# Side-chain replacements in a minibinder against a DUF6705 protein

Target, a DUF6705 domain-containing protein from Acetobacteroides hydrogenigenes (possibly one domain of it): MIEKALKLLLGGFLVASTLACFGQQPFRYYKQEGAVGRYVGTWQAKTDTSCFTLKLFKCRVVYDDYDVEGVGGTYEYTLNGKLVYSCLNLQQDTVCKWFSKRLPITAANYQTGIPDSVSLVLSFRDWLKNKSTFGRITISNGFLEWQIRHYSDHHSLTIDGKPISPPLSEGWSVPIRAILRRVE

Starting minibinder, 69 residues: MDFLESVAIRFQREEGVFVYEEYLEQIEKALSIMPPSMSIEDKLKRIRRSFPGLKGFVDFLYQKVKERR

Structure prediction before any mutation:
Amino acid sequence: MIEKALKLLLGGFLVASTLACFGQQPFRYYKQEGAVGRYVGTWQAKTDTSCFTLKLFKCRVVYDDYDVEGVGGTYEYTLNGKLVYSCLNLQQDTVCKWFSKRLPITAANYQTGIPDSVSLVLSFRDWLKNKSTFGRITISNGFLEWQIRHYSDHHSLTIDGKPISPPLSEGWSVPIRAILRRVE
Amino acid sequence: MDFLESVAIRFQREEGVFVYEEYLEQIEKALSIMPPSMSIEDKLKRIRRSFPGLKGFVDFLYQKVKERR
Repeated sequence: MIEKALKLLLGGFLVASTLACFGQQPFRYYKQEGAVGRYVGTWQAKTDTSCFTLKLFKCRVVYDDYDVEGVGGTYEYTLNGKLVYSCLNLQQDTVCKWFSKRLPITAANYQTGIPDSVSLVLSFRDWLKNKSTFGRITISNGFLEWQIRHYSDHHSLTIDGKPISPPLSEGWSVPIRAILRRVE
Repeated sequence: MDFLESVAIRFQREEGVFVYEEYLEQIEKALSIMPPSMSIEDKLKRIRRSFPGLKGFVDFLYQKVKERR
């Protein structure tokens, strides 16, 4: 066990050292201490007719040679006494892709100059509706604001005059906008 | 699809423009439908014509395809 791990570390070290010597550097965006941590937890927006729950956790977003601290998430939505969708039981991966196949929610900033403490860009996958969008989560005065971009039309590529994708389902299985309070 | 996703993330970082996952899926499907004898350049030109709103991404993608060669 230890010898295999050491050999893997030595091999990885040598490769990484060689690449670093020839000028290929990982990009890292600006981070403030604890900035991503303020999103972590369980958040809820509850009305007379609905309950929207977000369970957010730290998740490093990794692709190519880029490594970004971010947030992964799962959710549950109840509307008019009925469960619309729940995935709160998904494993909380600590490393994920921006276009995750395992999490419906990934959030991170790629642009410099925007503090993570203010907001994160949200990538949301609605697996019930089989569609996705982008949005933002924002912390303000102890509340979390959730907002996704709504679109009513889907542009579809055509090959030989025929669309290659079916039309998208109407609506979303979550609110387009919600203001959530920490519940734990 | 891993390559397309990687290019899309770089495009988002460099240009500040997000590419919906459905658009990446459509590009991949369109590439698979078009004849294997067709060059990647010609395939991307056809996608570019069919999806004008993505021309910036398609041009970026083509540059990344050329860099792999």

The site combined target strands and loops. In the starting model, the binder's first helix lay against target Y63, W98 and F99, and the following loop met target V121 and F134. The second and third helices met the target loop around L157, and the second also reached target S132.

All structures, and all gains, losses and ties in binding, were computed rather than measured. Each candidate was built on the current lead, initially the starting design. Replacements always refer to the binder.

## A8L/I9R

Next to the current lead, A8L/I9R was predicted to bind far worse. Binder A8 had packed against target F99, and binder I9 against target Y63, W98 and F99. The candidate could not be placed reliably. Added bulk or a charge may have suited this aromatic patch poorly.

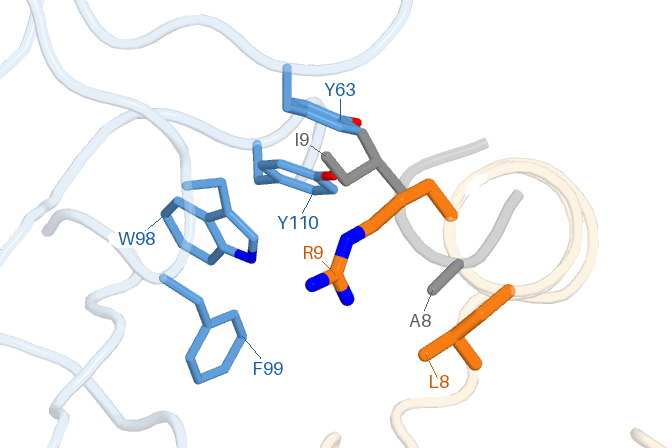
A8L/I9R beside target Y63, W98, F99 and Y110, with old side chains gray, new ones orange and target residues blue. Only one of the repeated predictions is pictured each time, with dashes for its possible hydrogen bonds; the text counts only contacts that most of the models share.

## Y23I/I33T

Given Y23I/I33T, the candidate was expected to fall well short of the current lead. Binder I23 packed against target H155, which tyrosine had only grazed, and binder T33 still met target I164. Binder L24 left target F99, but the contacts did not explain so large a decline.

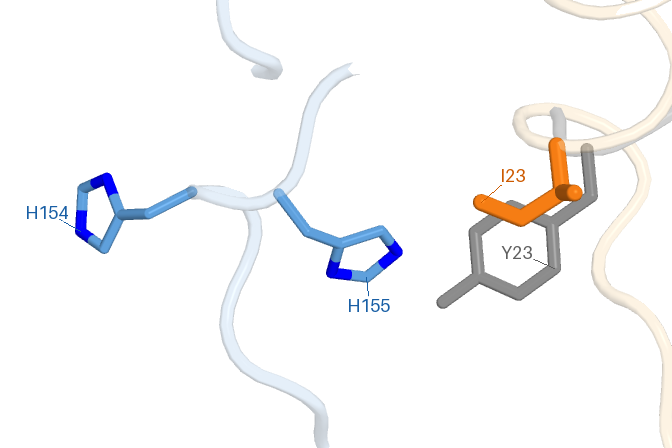
Y23I beside target H154 and H155.

## D2E/I9A

With D2E/I9A, the modelled complex seemed more loosely bound. Binder position 2 lost its salt bridge to target K97, while alanine at position 9 kept target Y63 but no longer reached W98 or F99. Either loss could have contributed.

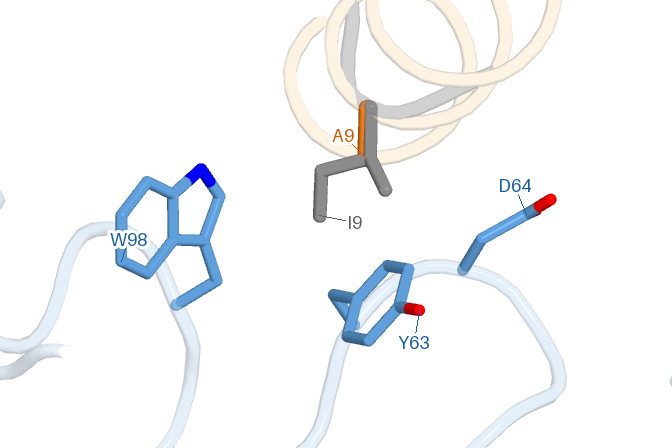
I9A beside target Y63, D64 and W98, with the old binder laid onto the new pose.

## Y20N/A30V

The predicted verdict on Y20N/A30V was much weaker binding. Binder Y20 had rested against target T133, F134 and Y151, and binder A30 against target I159. No dependable pose emerged. Removing the ring may have emptied a hydrophobic contact, or valine may have crowded the helix face.

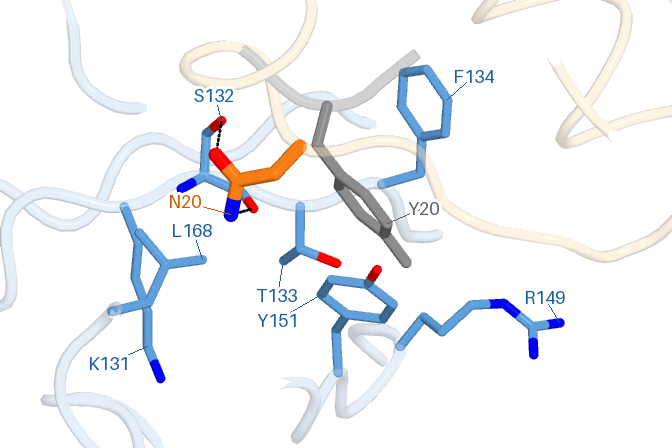
Y20N beside target T133, F134, R149 and Y151.

## R13S

Compared with the current lead, R13S bound worse in the prediction. The binder's arginine had stretched along target F27, Y66 and Y110, whereas serine made only a hydrogen bond to target Q111. Serine was probably too short to cover these rings.

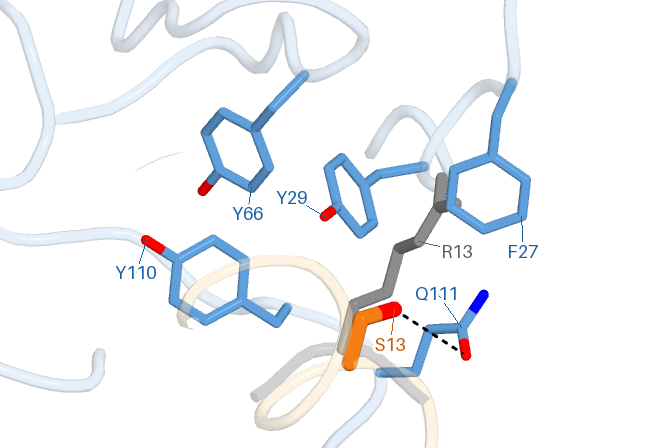
R13S beside target F27, Y66, Y110 and Q111.

## E5A/F18Y

The E5A/F18Y candidate was expected to trail the current lead. Binder A5 packed against target Y63 and F99 but could not keep the salt bridge to target K101. Binder Y18 retained target V121 and F134, although its hydroxyl may have been unwelcome beside these nonpolar groups.

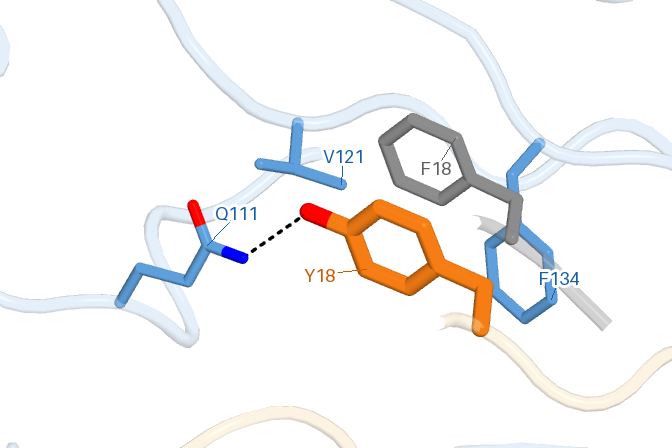
F18Y beside target Q111, V121 and F134.

## E5W/I9Y

With E5W/I9Y, the predicted complex appeared looser. Binder W5 kept target F99 but gave up the K101 salt bridge. Binder Y9 left target F99 and spread across Y63, Y66, W98 and Y110. The extra aromatic surface apparently did not offset the losses.

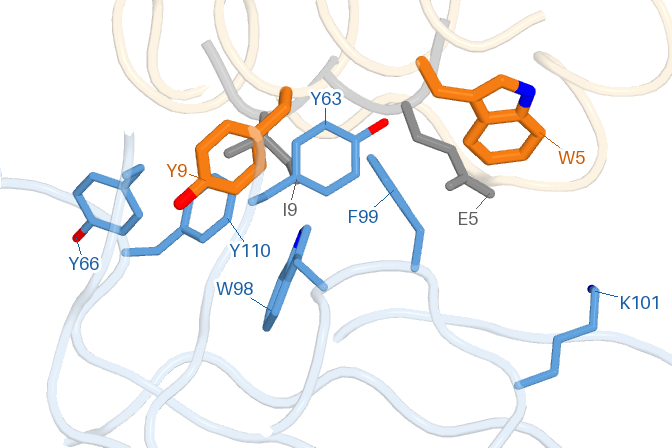
E5W/I9Y beside target Y63, Y66, W98, F99, K101 and Y110.

## V19A/L24F

For V19A/L24F, computed binding worsened sharply. Binder V19 had only brushed target F99 and F134, and binder L24 had packed against F99. The candidate's pose was uncertain. These modest contacts offered little explanation, though the binder's own packing may have been disturbed.

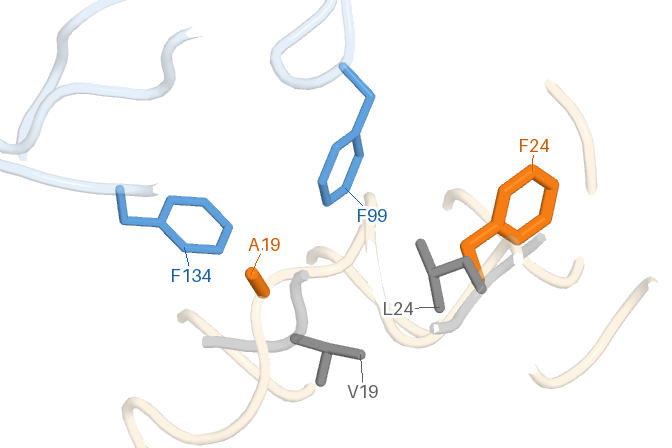
V19A/L24F beside target F99 and F134, with the candidate laid onto the earlier design's pose.

## Y23F/R46F

Against the current lead, Y23F/R46F was predicted to bind worse. Binder F23 packed against target H154, and binder F46 traded the salt bridge with target D160 for packing on I159. Binder A30 and M34 lost target I159, suggesting that the new ring displaced them.

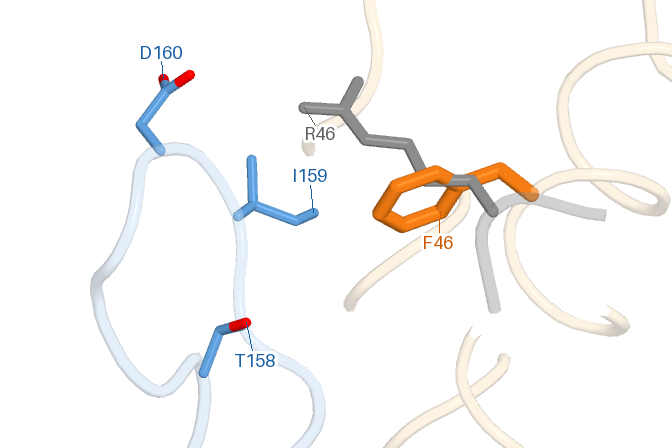
R46F beside target T158, I159 and D160.

## D2S/E22F

Given D2S/E22F, predicted binding fell short of the current lead. Binder S2 no longer paired with target K97. Binder F22 packed against target Y151 and L168 but could not reproduce glutamate's hydrogen bonding to target S132, a plausible cost.

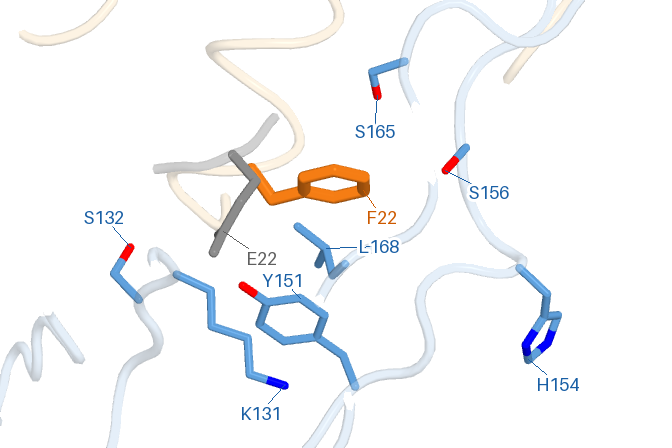
E22F beside target K131, S132, Y151 and L168.

## S50G

With S50G, the modelled complex seemed more tightly bound, and this candidate became the lead. The binder's serine had hydrogen-bonded to target T158, including its backbone, whereas glycine bonded to it backbone to backbone. The pose shifted, and binder F51 gained target S156. Removing the side chain probably let the main chains approach more closely.

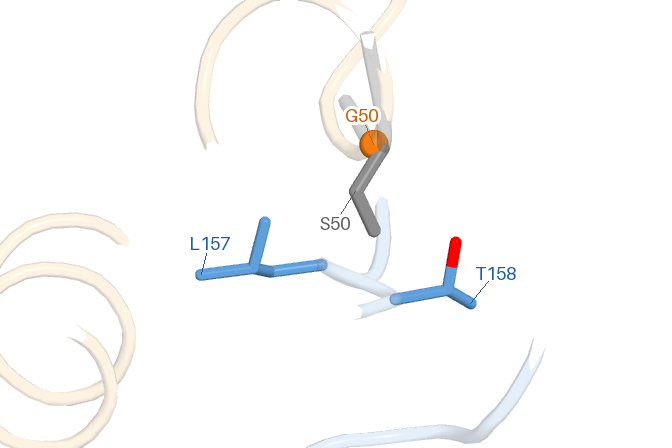
S50G beside target L157 and T158, with the old binder laid onto the new pose.

## M1F/I33V

The computed verdict on M1F/I33V was weaker binding. Binder position 1 had no stable target contact in either form, and the shorter binder V33 only skimmed target I164. The pose moved, and binder E21 lost packing against target R125 and S132. Reduced packing may have contributed.

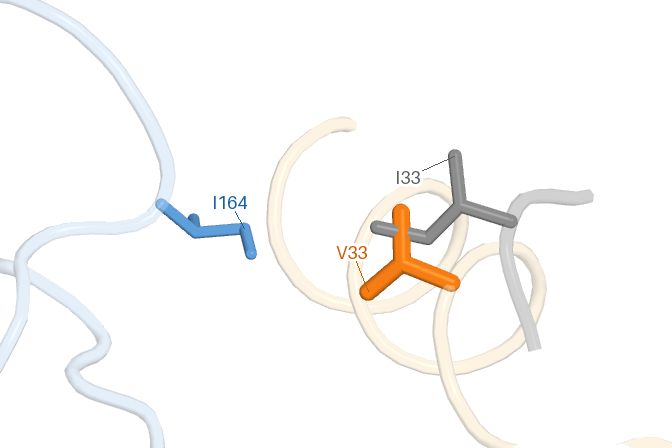
I33V beside target I164.

## E22Q/Q26V

Next to the current lead, E22Q/Q26V was predicted to bind much worse, in a shifted pose. Binder Q22 still bonded to the target S132 backbone but lost hydrogen bonds to the S132 and Y151 side chains. Binder V26 packed against target L157 and I164 but could not bond to the L157 backbone. Together they probably weakened the second helix's polar anchoring.

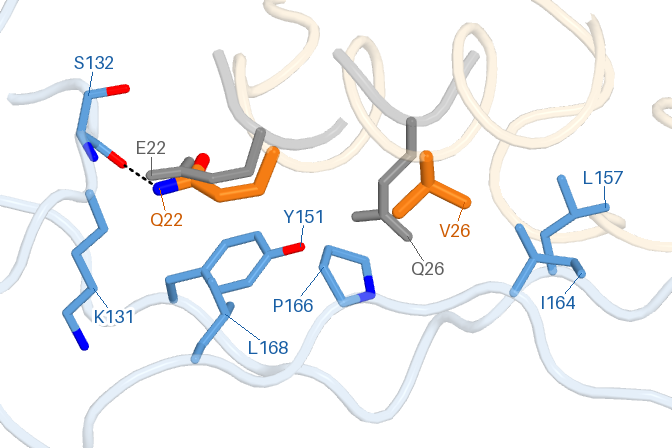
E22Q/Q26V beside target S132, Y151, L157 and I164.

## Q12Y/F18L

Given Q12Y/F18L, the candidate was expected to surpass the current lead, and it took over with S50G retained. Binder Y12 packed against target Y110 and V121, where glutamine had made only glancing contact with the site. Binder L18 kept target V121 and F134 and added W98. The pose shifted, and binder R13 gained a hydrogen bond to target T112. The pair plausibly filled this hydrophobic patch better, although neither was tested alone.

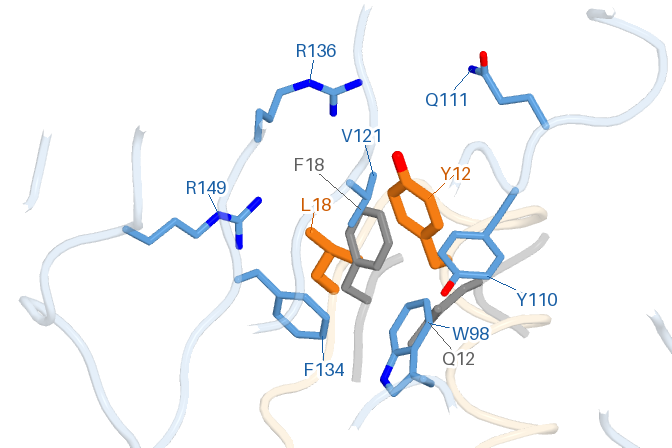
Q12Y/F18L beside target W98, Y110, V121 and F134.

## E21L

With E21L, the predicted complex seemed less tightly bound. The binder's leucine kept target F99 and added S132, but the salt bridge to target R125 disappeared. Binder D2 and E5 also left target Y63. The position appeared to benefit from a negative charge.

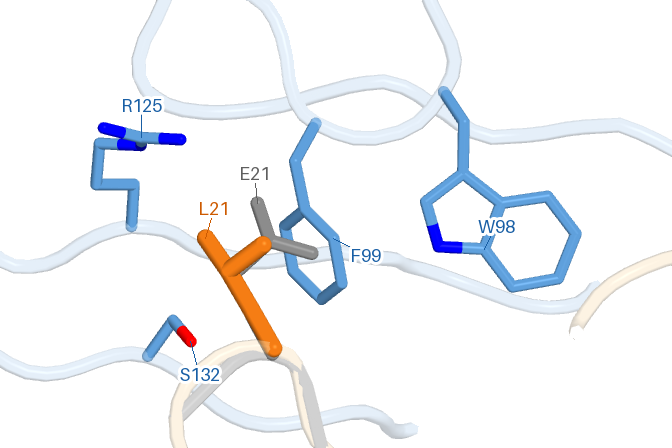
E21L beside target F99, R125 and S132.

## D2E/L54R

For D2E/L54R, predicted binding worsened. Binder E2 preserved the contacts with target Y63 and K97, and binder position 54 had no lasting target contact before or after. Binder Y20 lost target R149, and binder Y23 its bond to the target H155 backbone, so the cost may have been indirect.

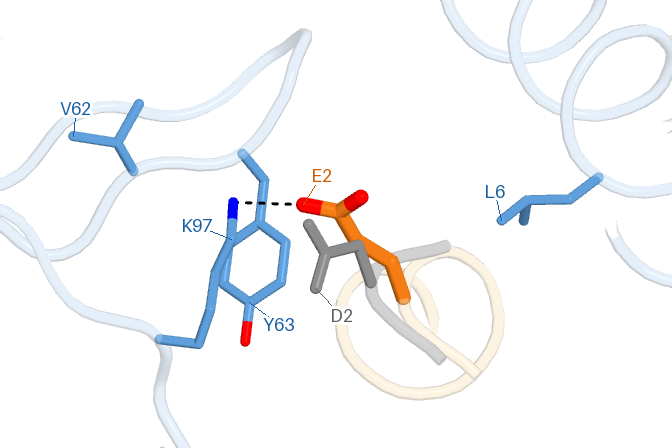
D2E beside target Y63 and K97.

## R13Q/R46L

Relative to the current lead, R13Q/R46L was predicted to bind about equally well, and it was not carried forward. Binder Q13 kept only a hydrogen bond to the target Y110 backbone. Binder L46 lost the salt bridge to target D160 and scarcely reached I159. The pose shifted and binder Y12 gained target Q111, but the contacts did not clearly explain the tie.

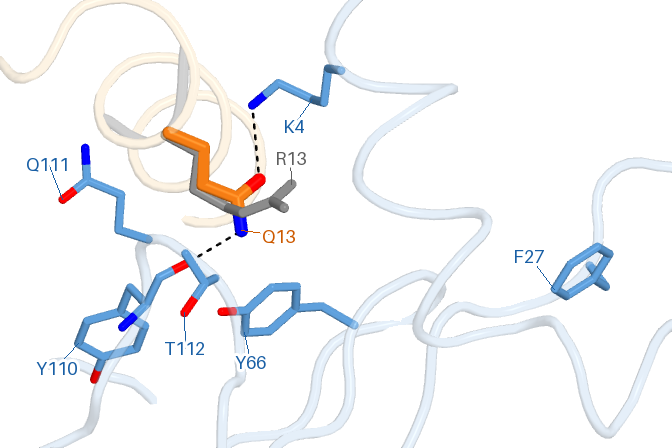
R13Q beside target F27, Y110, Q111 and T112.

## Y23E/L54R

Given Y23E/L54R, the candidate was expected to outperform the current lead, and it became the new lead. Binder E23 kept the packing on target H154 and the bond to the H155 backbone, while binder R54 now packed against H155 in place of the tyrosine. Binder Y20 gained a hydrogen bond to target R149. Since L54R had made no steady contact alongside D2E, removing the ring may have opened room for the arginine.

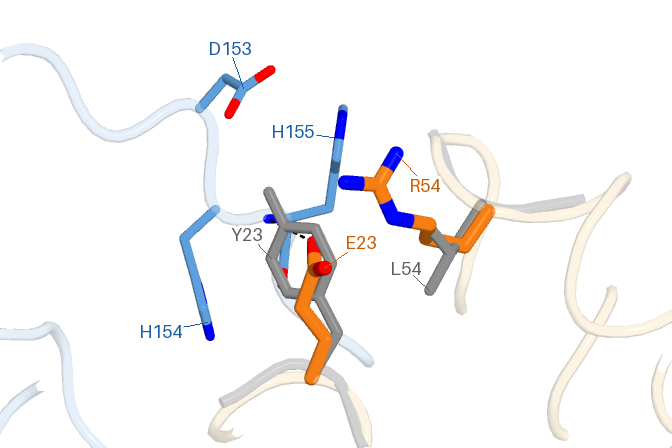
Y23E/L54R beside target D153, H154 and H155.

## The resulting design

The best design carried Q12Y/F18L/Y23E/S50G/L54R. It was predicted to bind far better than the starting design, with a confidently modelled interface.

Final sequence: MDFLESVAIRFYREEGVLVYEEELEQIEKALSIMPPSMSIEDKLKRIRRGFPGRKGFVDFLYQKVKERR

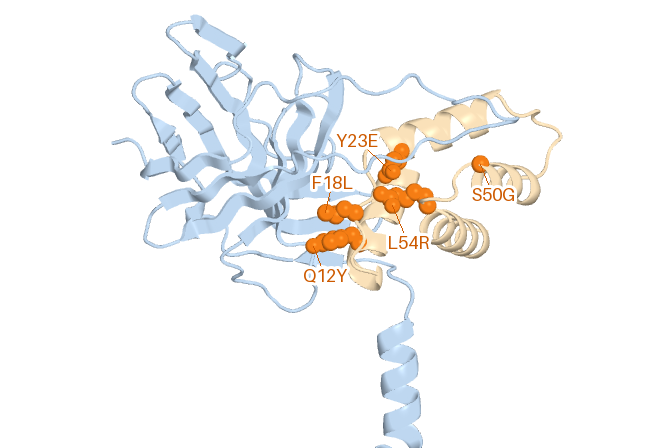
The whole final complex, with the target pale blue, the binder pale orange and side chains that differ from the start as orange spheres.

## What the target wants from a binder

The predictions favored hydrophobic packing on target Y63, W98, Y110, V121 and F134, supplied by binder I9, Y12, L18 and Y20. Binder position 13 did better with arginine than serine, although glutamine was tolerated alongside R46L.

Polar anchoring was favored along the second helix, with binder E21 near target K101 and R125, binder E22 bonding to target S132, and binder Q26 bonding to the target L157 backbone. The models also preferred binder G50 against target T158, and binder E23 and R54 together at target H154 and H155.

The predictions argued against removing the charge at binder position 21, and against candidates that stripped hydrogen bonding from positions 22 and 26, replaced I9 or Y20, or shortened I33. Most of these changes came in pairs, so their individual costs remained uncertain.